This site on large ribosomal subunit protein bL21 asks a binder to cover hydrophobic patches of leucine, isoleucine, alanine and proline while accommodating charged side chains and exposed backbone among them. The binder here is a nanobody, and both chains are numbered sequentially, without an antibody numbering scheme. All structures and outcomes are computed predictions, untested by experiment.

Target: MVYAIVRAGGRQEKVSVGDFVTLNRVPGGAGSTIELPALLLVDGDKVTSAAADLAKVTVTAEILQDLRGPKIVIQKFKNKTGYKKRQGHRQELTKVKITGIK

Starting nanobody: QVQLVESGGSLVQPGGSLRLSCAASGRTFLIHTMGWFRQAPGKEREFVAAINWKGGSTNYADSAKGRFTLSRDNTKNTVYLQMNSLKPDDTAVYYCAASEISYPNFREENADYWGQGTQVTVSS

Each design is made from and compared with the reference, the best sequence so far.

## Design 1: F29W+Y103L

The binder's Phe29, in CDR1, rests against target Leu39, Ala51, Leu54 and Ala55, while Tyr103, in CDR3, covers target Val26 and Pro27. Enlarging the first and shrinking the second lowers predicted affinity. The complex cannot be placed with confidence, and either substitution could be responsible.

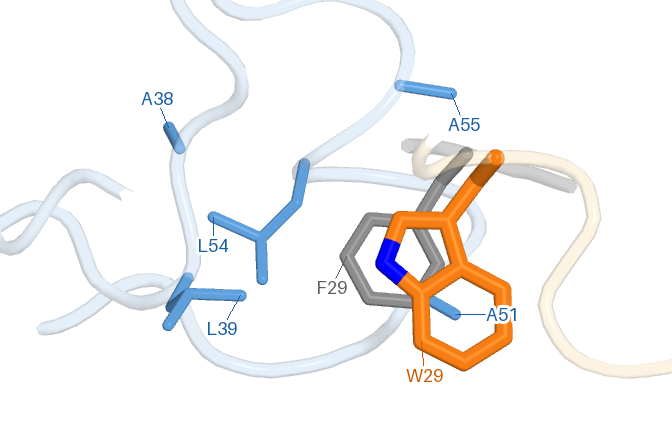
F29W is shown near target Leu39, Ala51, Leu54 and Ala55, with the old side chain gray, the new one orange and target residues blue. Throughout, dashed lines are the polar contacts of just the one model drawn; a bond that most other predictions lack is treated as absent in the text.

## Design 2: F29W+N110W

Tryptophan again replaces the binder's Phe29, now also replacing CDR3 Asn110, which touches target Pro27. Predicted affinity is lower, with no reliable binding geometry. The shared Trp29 may be too bulky for its patch, but neither design isolates it.

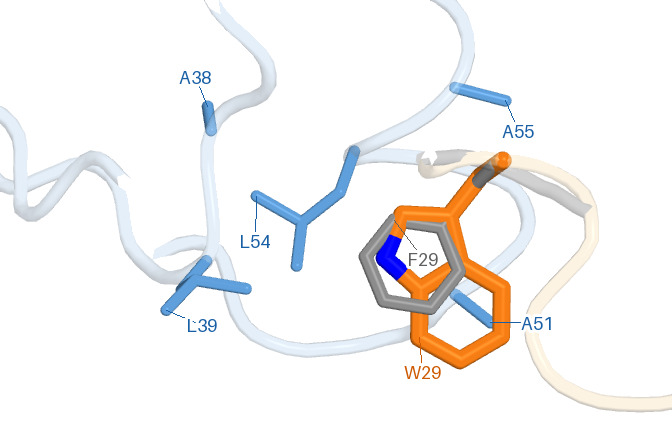
F29W appears beside target Ala38, Leu39, Ala51, Leu54 and Ala55.

## Design 3: H32I

His32 in CDR1 lies against target Glu35 and Pro37. Isoleucine here gives lower predicted affinity and an uncertain pose. A branched hydrocarbon may be a poor neighbor for the glutamate's charge.

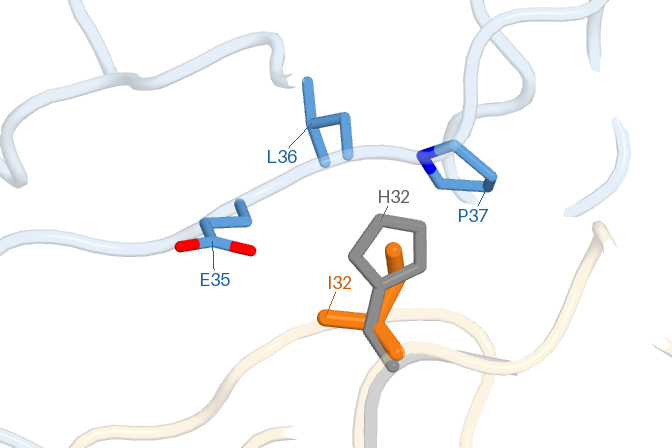
H32I is shown with target Glu35, Leu36 and Pro37.

## Design 4: I101Y

Ile101 in CDR3 makes hydrophobic contact with target Ile34 and Leu36. With tyrosine, predicted affinity is far lower. No dependable pose emerges, perhaps because the ring needs more room than this spot offers.

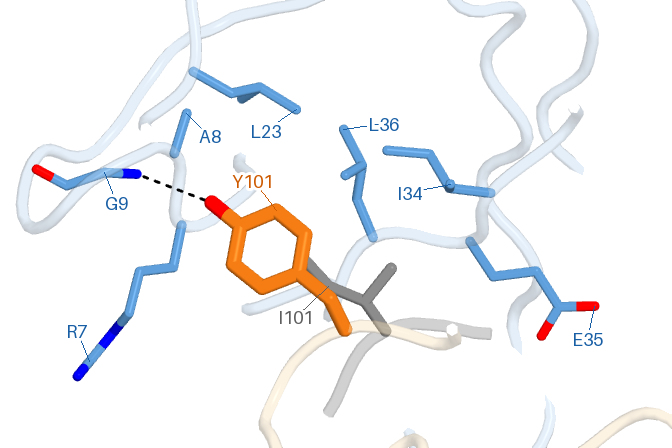
I101Y appears among target residues including Arg7, Ile34 and Leu36.

## Design 5: H32N

Asparagine replaces the binder's His32, next to target Glu35 and Pro37. Predicted affinity is higher, and this becomes the reference. Asn32 keeps the Glu35 contact and gives up Pro37. Binder Pro104 gains target Ile34, while binder Phe29 and Leu30 draw away from target Leu39 and Pro37, respectively. A small polar group plausibly suits the glutamate and lets the loops settle differently.

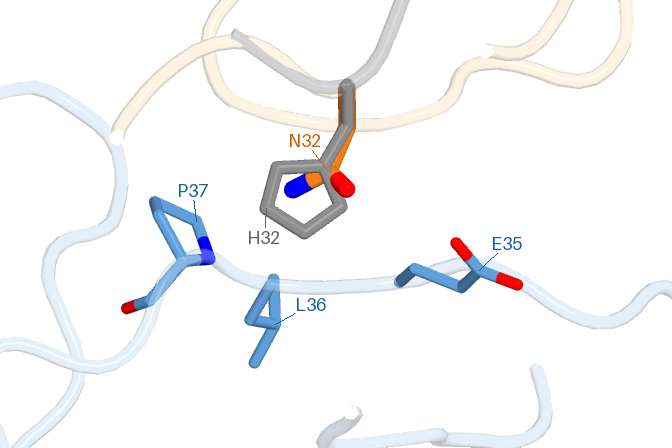
H32N is shown beside target Glu35, Leu36 and Pro37.

## Design 6: K54R

Lys54 in CDR2 donates a hydrogen bond to the backbone of target Val57. Arginine leaves predicted affinity essentially unchanged, so the reference stays. Arg54 bonds to the backbone of target Ala55 as well as Val57 and touches Thr58, but the added contacts bring no evident benefit.

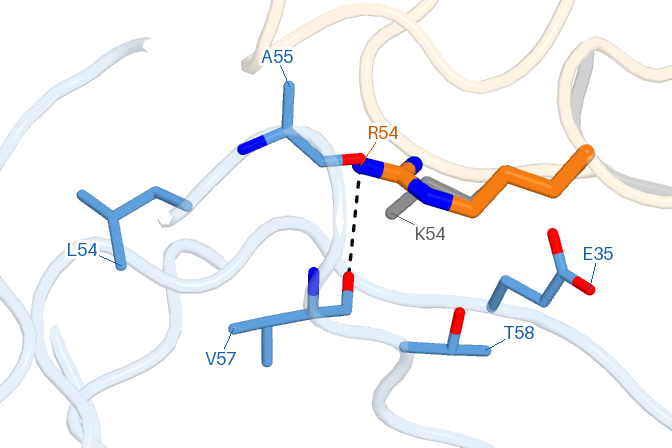
K54R appears with target Ala55, Val57 and Thr58.

## Design 7: I101Q

Glutamine replaces the binder's Ile101, which contacts target Ile34 and Leu36. The result is much lower predicted affinity, without a trustworthy pose. Burying an amide against these hydrocarbons probably costs hydrogen bonds to water that nothing replaces.

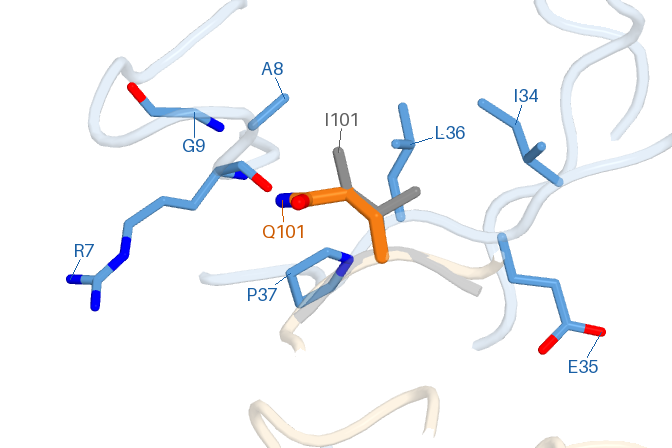
I101Q is overlaid on the earlier design's pose, near target Ile34 and Leu36.

## Design 8: I101V

Valine shortens the binder's Ile101 by one carbon where it meets target Ile34 and Leu36. Predicted affinity is about the same, and isoleucine is retained. Val101 reaches only Leu36. Binder Pro104 picks up target Val26 and Ile63, while Tyr103 and Asn110 release target Pro27, so gains and losses may cancel.

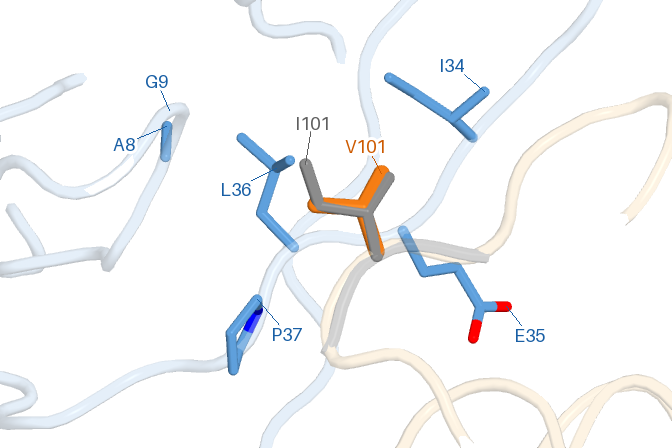
I101V is shown near target Ile34, Glu35 and Leu36.

## Design 9: F29L

The binder's Phe29 now sits on the target's helical Ala51, Leu54 and Ala55. Leucine makes predicted affinity far lower. It touches the same residues, but binder Ser102 loses a hydrogen bond to the target Glu35 backbone, and binder Glu100 shifts from target Pro37 toward Arg7. The phenyl ring may fill this patch in a way that also positions CDR3.

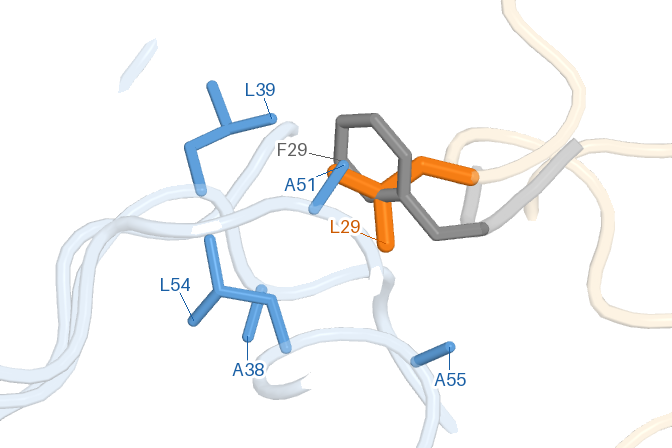
F29L appears against target Ala51, Leu54 and Ala55.

## Design 10: L30F

Leu30 in CDR1 only grazes target Arg7, Pro37 and Leu39. Predicted affinity is much lower with phenylalanine, and the binding geometry is unresolved. Light contact need not mean spare room for a rigid ring.

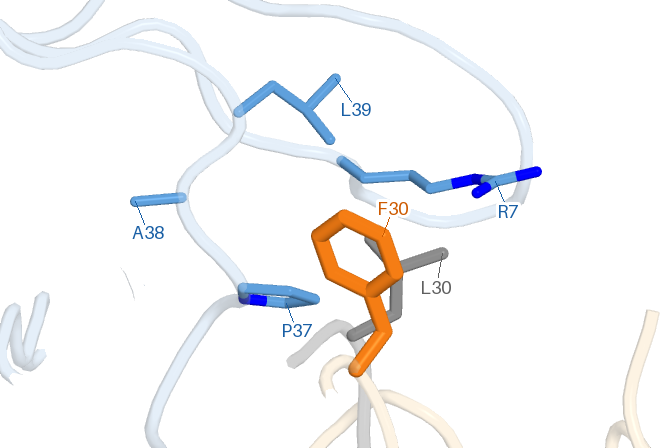
L30F is shown with target Arg7, Pro37, Ala38 and Leu39.

## Design 11: K54R+N105E

The binder's Lys54 bonds to the target Val57 backbone, and CDR3 Asn105 brushes target Pro27. Substituting both gives higher predicted affinity, and the pair joins Asn32 in the reference. Arg54 again reaches target Ala55, Val57 and Thr58, while Glu105 only skims Pro27 and Gly28. Since K54R alone was neutral, the gain seems to need Glu105, alone or in combination, though its contacts do not explain why.

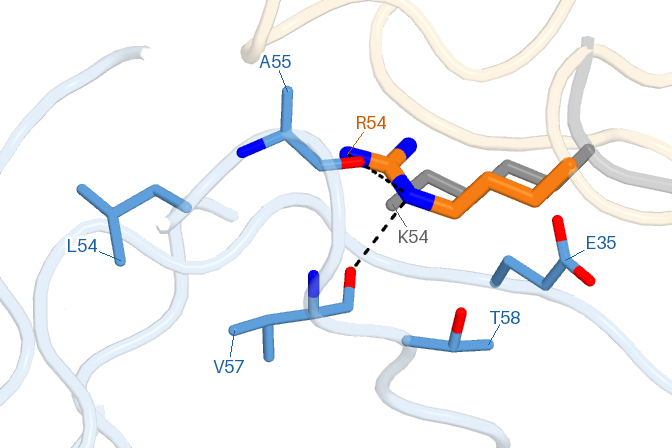
K54R appears near target Glu35, Ala55, Val57 and Thr58.

## Design 12: I101V

In the new reference, binder Ile101 still contacts target Ile34 and Leu36. This time valine yields lower predicted affinity. It keeps both neighbors, but binder Arg54 loses target Thr58. Tolerance for the smaller side chain apparently depends on the rest of the binder.

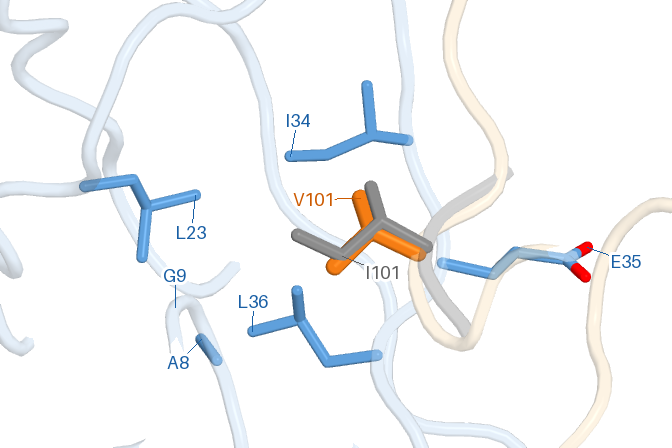
I101V is shown among target Leu23, Ile34 and Leu36.

## Design 13: P104W+R107F

In CDR3, Pro104 nestles against target Gly28, Ser32 and Ile34, and Arg107 leans on target Pro27. Making both aromatic leaves predicted affinity far lower, with no convincing pose. Crowding or altered loop shape could explain it, but the substitutions cannot be separated here.

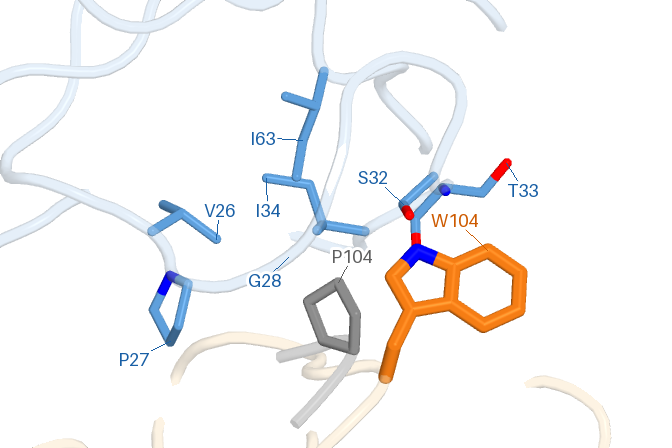
P104W is laid onto the earlier design's pose, near target Gly28, Ser32 and Ile34.

## Design 14: P104V

Only the binder's Pro104 changes, at its contact with target Gly28, Ser32 and Ile34. Valine gives much lower predicted affinity, and the pose is uncertain. Because valine is similar in size, the likelier loss is proline's restraint on the CDR3 backbone.

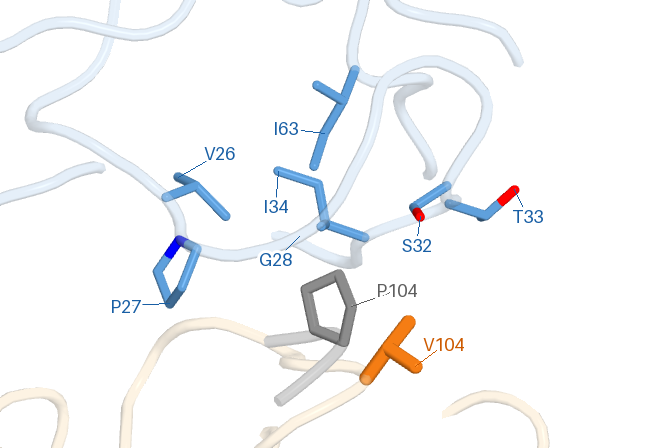
P104V is superimposed on the earlier design's pose, beside target Gly28, Ser32 and Ile34.

## Design 15: G55R

Gly55 in CDR2 has no persistent contact with the target. With arginine, predicted affinity is higher, and the substitution enters the reference. Arg55 forms a salt bridge with target Glu35, lies against Thr33 and hydrogen-bonds to its backbone. Binder Arg54 and Ser102 also make new contacts with Glu35, and binder Leu30 meets target Arg7. The gain probably comes from pairing the glutamate's charge and tying CDR2 to this strand.

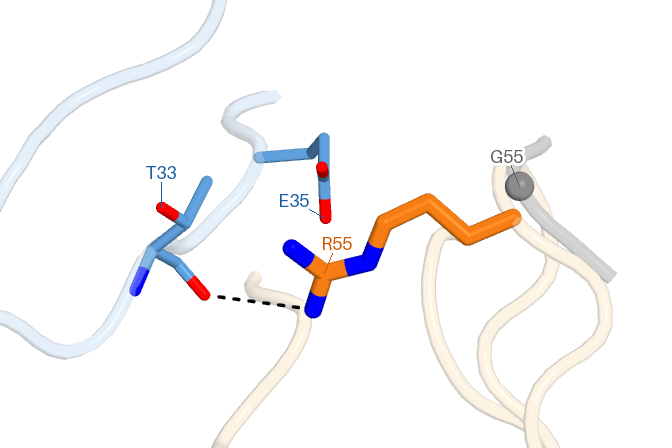
G55R appears with target Thr33 and Glu35.

## Design 16: E105L+R107F

The binder's Glu105 and Arg107 both touch target Pro27. Exchanging them for hydrophobic residues makes no real difference to predicted affinity, and the reference stands. Leu105 and Phe107 keep the contact, suggesting that charge is not essential here. Tolerance of Phe107 also points to Trp104 as the likelier problem in design 13.

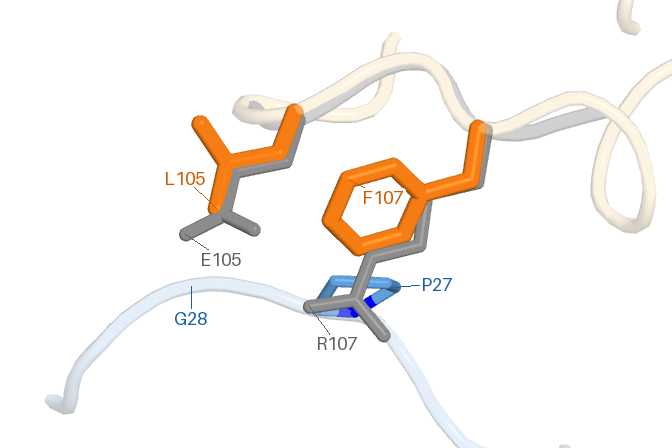
E105L+R107F is shown beside target Pro27 and Gly28.

## Design 17: S102F

Ser102 in CDR3 pairs backbone to backbone with target Glu35, and its hydroxyl bonds to that residue's backbone and side chain. Phenylalanine lowers predicted affinity. The backbone pairing survives, but the hydroxyl's bonds vanish, and binder Arg55 loses its bond to target Thr33. The ring likely disrupts the polar network around the glutamate.

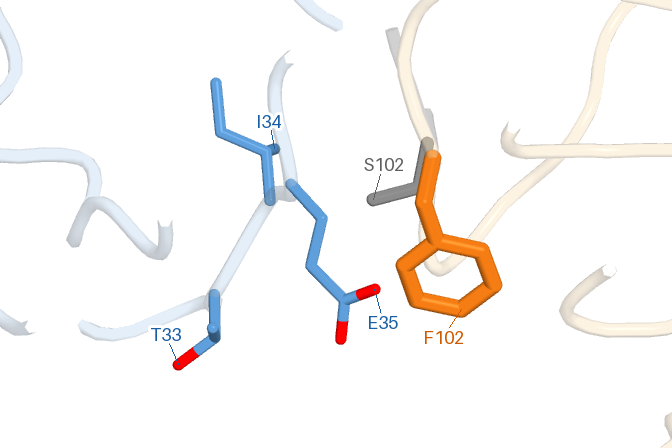
S102F appears next to target Thr33, Ile34 and Glu35.

## The final design

The best design overall is design 15, carrying H32N+K54R+G55R+N105E. Its predicted affinity is far higher than the starting nanobody's, and its interface is modelled with confidence.

Final nanobody: QVQLVESGGSLVQPGGSLRLSCAASGRTFLINTMGWFRQAPGKEREFVAAINWRRGSTNYADSAKGRFTLSRDNTKNTVYLQMNSLKPDDTAVYYCAASEISYPEFREENADYWGQGTQVTVSS

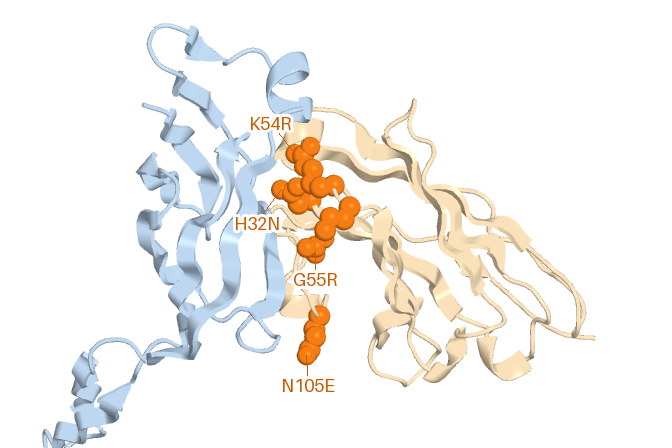
The whole final complex shows the target in pale blue and the binder in pale orange, with side chains that differ from the start as orange spheres.

The predictions favor a polar surround for target Glu35: a small amide at binder position 32, serine at 102 and arginine at 55, supported by Arg54 and a hydrogen bond from Asn52. The binder's Glu100 forms a salt bridge with target Arg7, while binder Arg27 sits near that same positive charge; neither was varied.

At the hydrophobic patches, the predictions favor close fit: binder Phe29 on the target's helical patch, Ile101 against target Ile34 and Leu36, and Pro104 beside target Ser32 and Ile34. Binder Tyr103 covers target Val26 and Pro27 but was never substituted alone. Binder positions 105 and 107 appear more permissive. The changes to avoid are aromatic rings at binder positions 30, 101 and 102, a polar residue at 101, isoleucine at 32, and replacement of Phe29 or Pro104.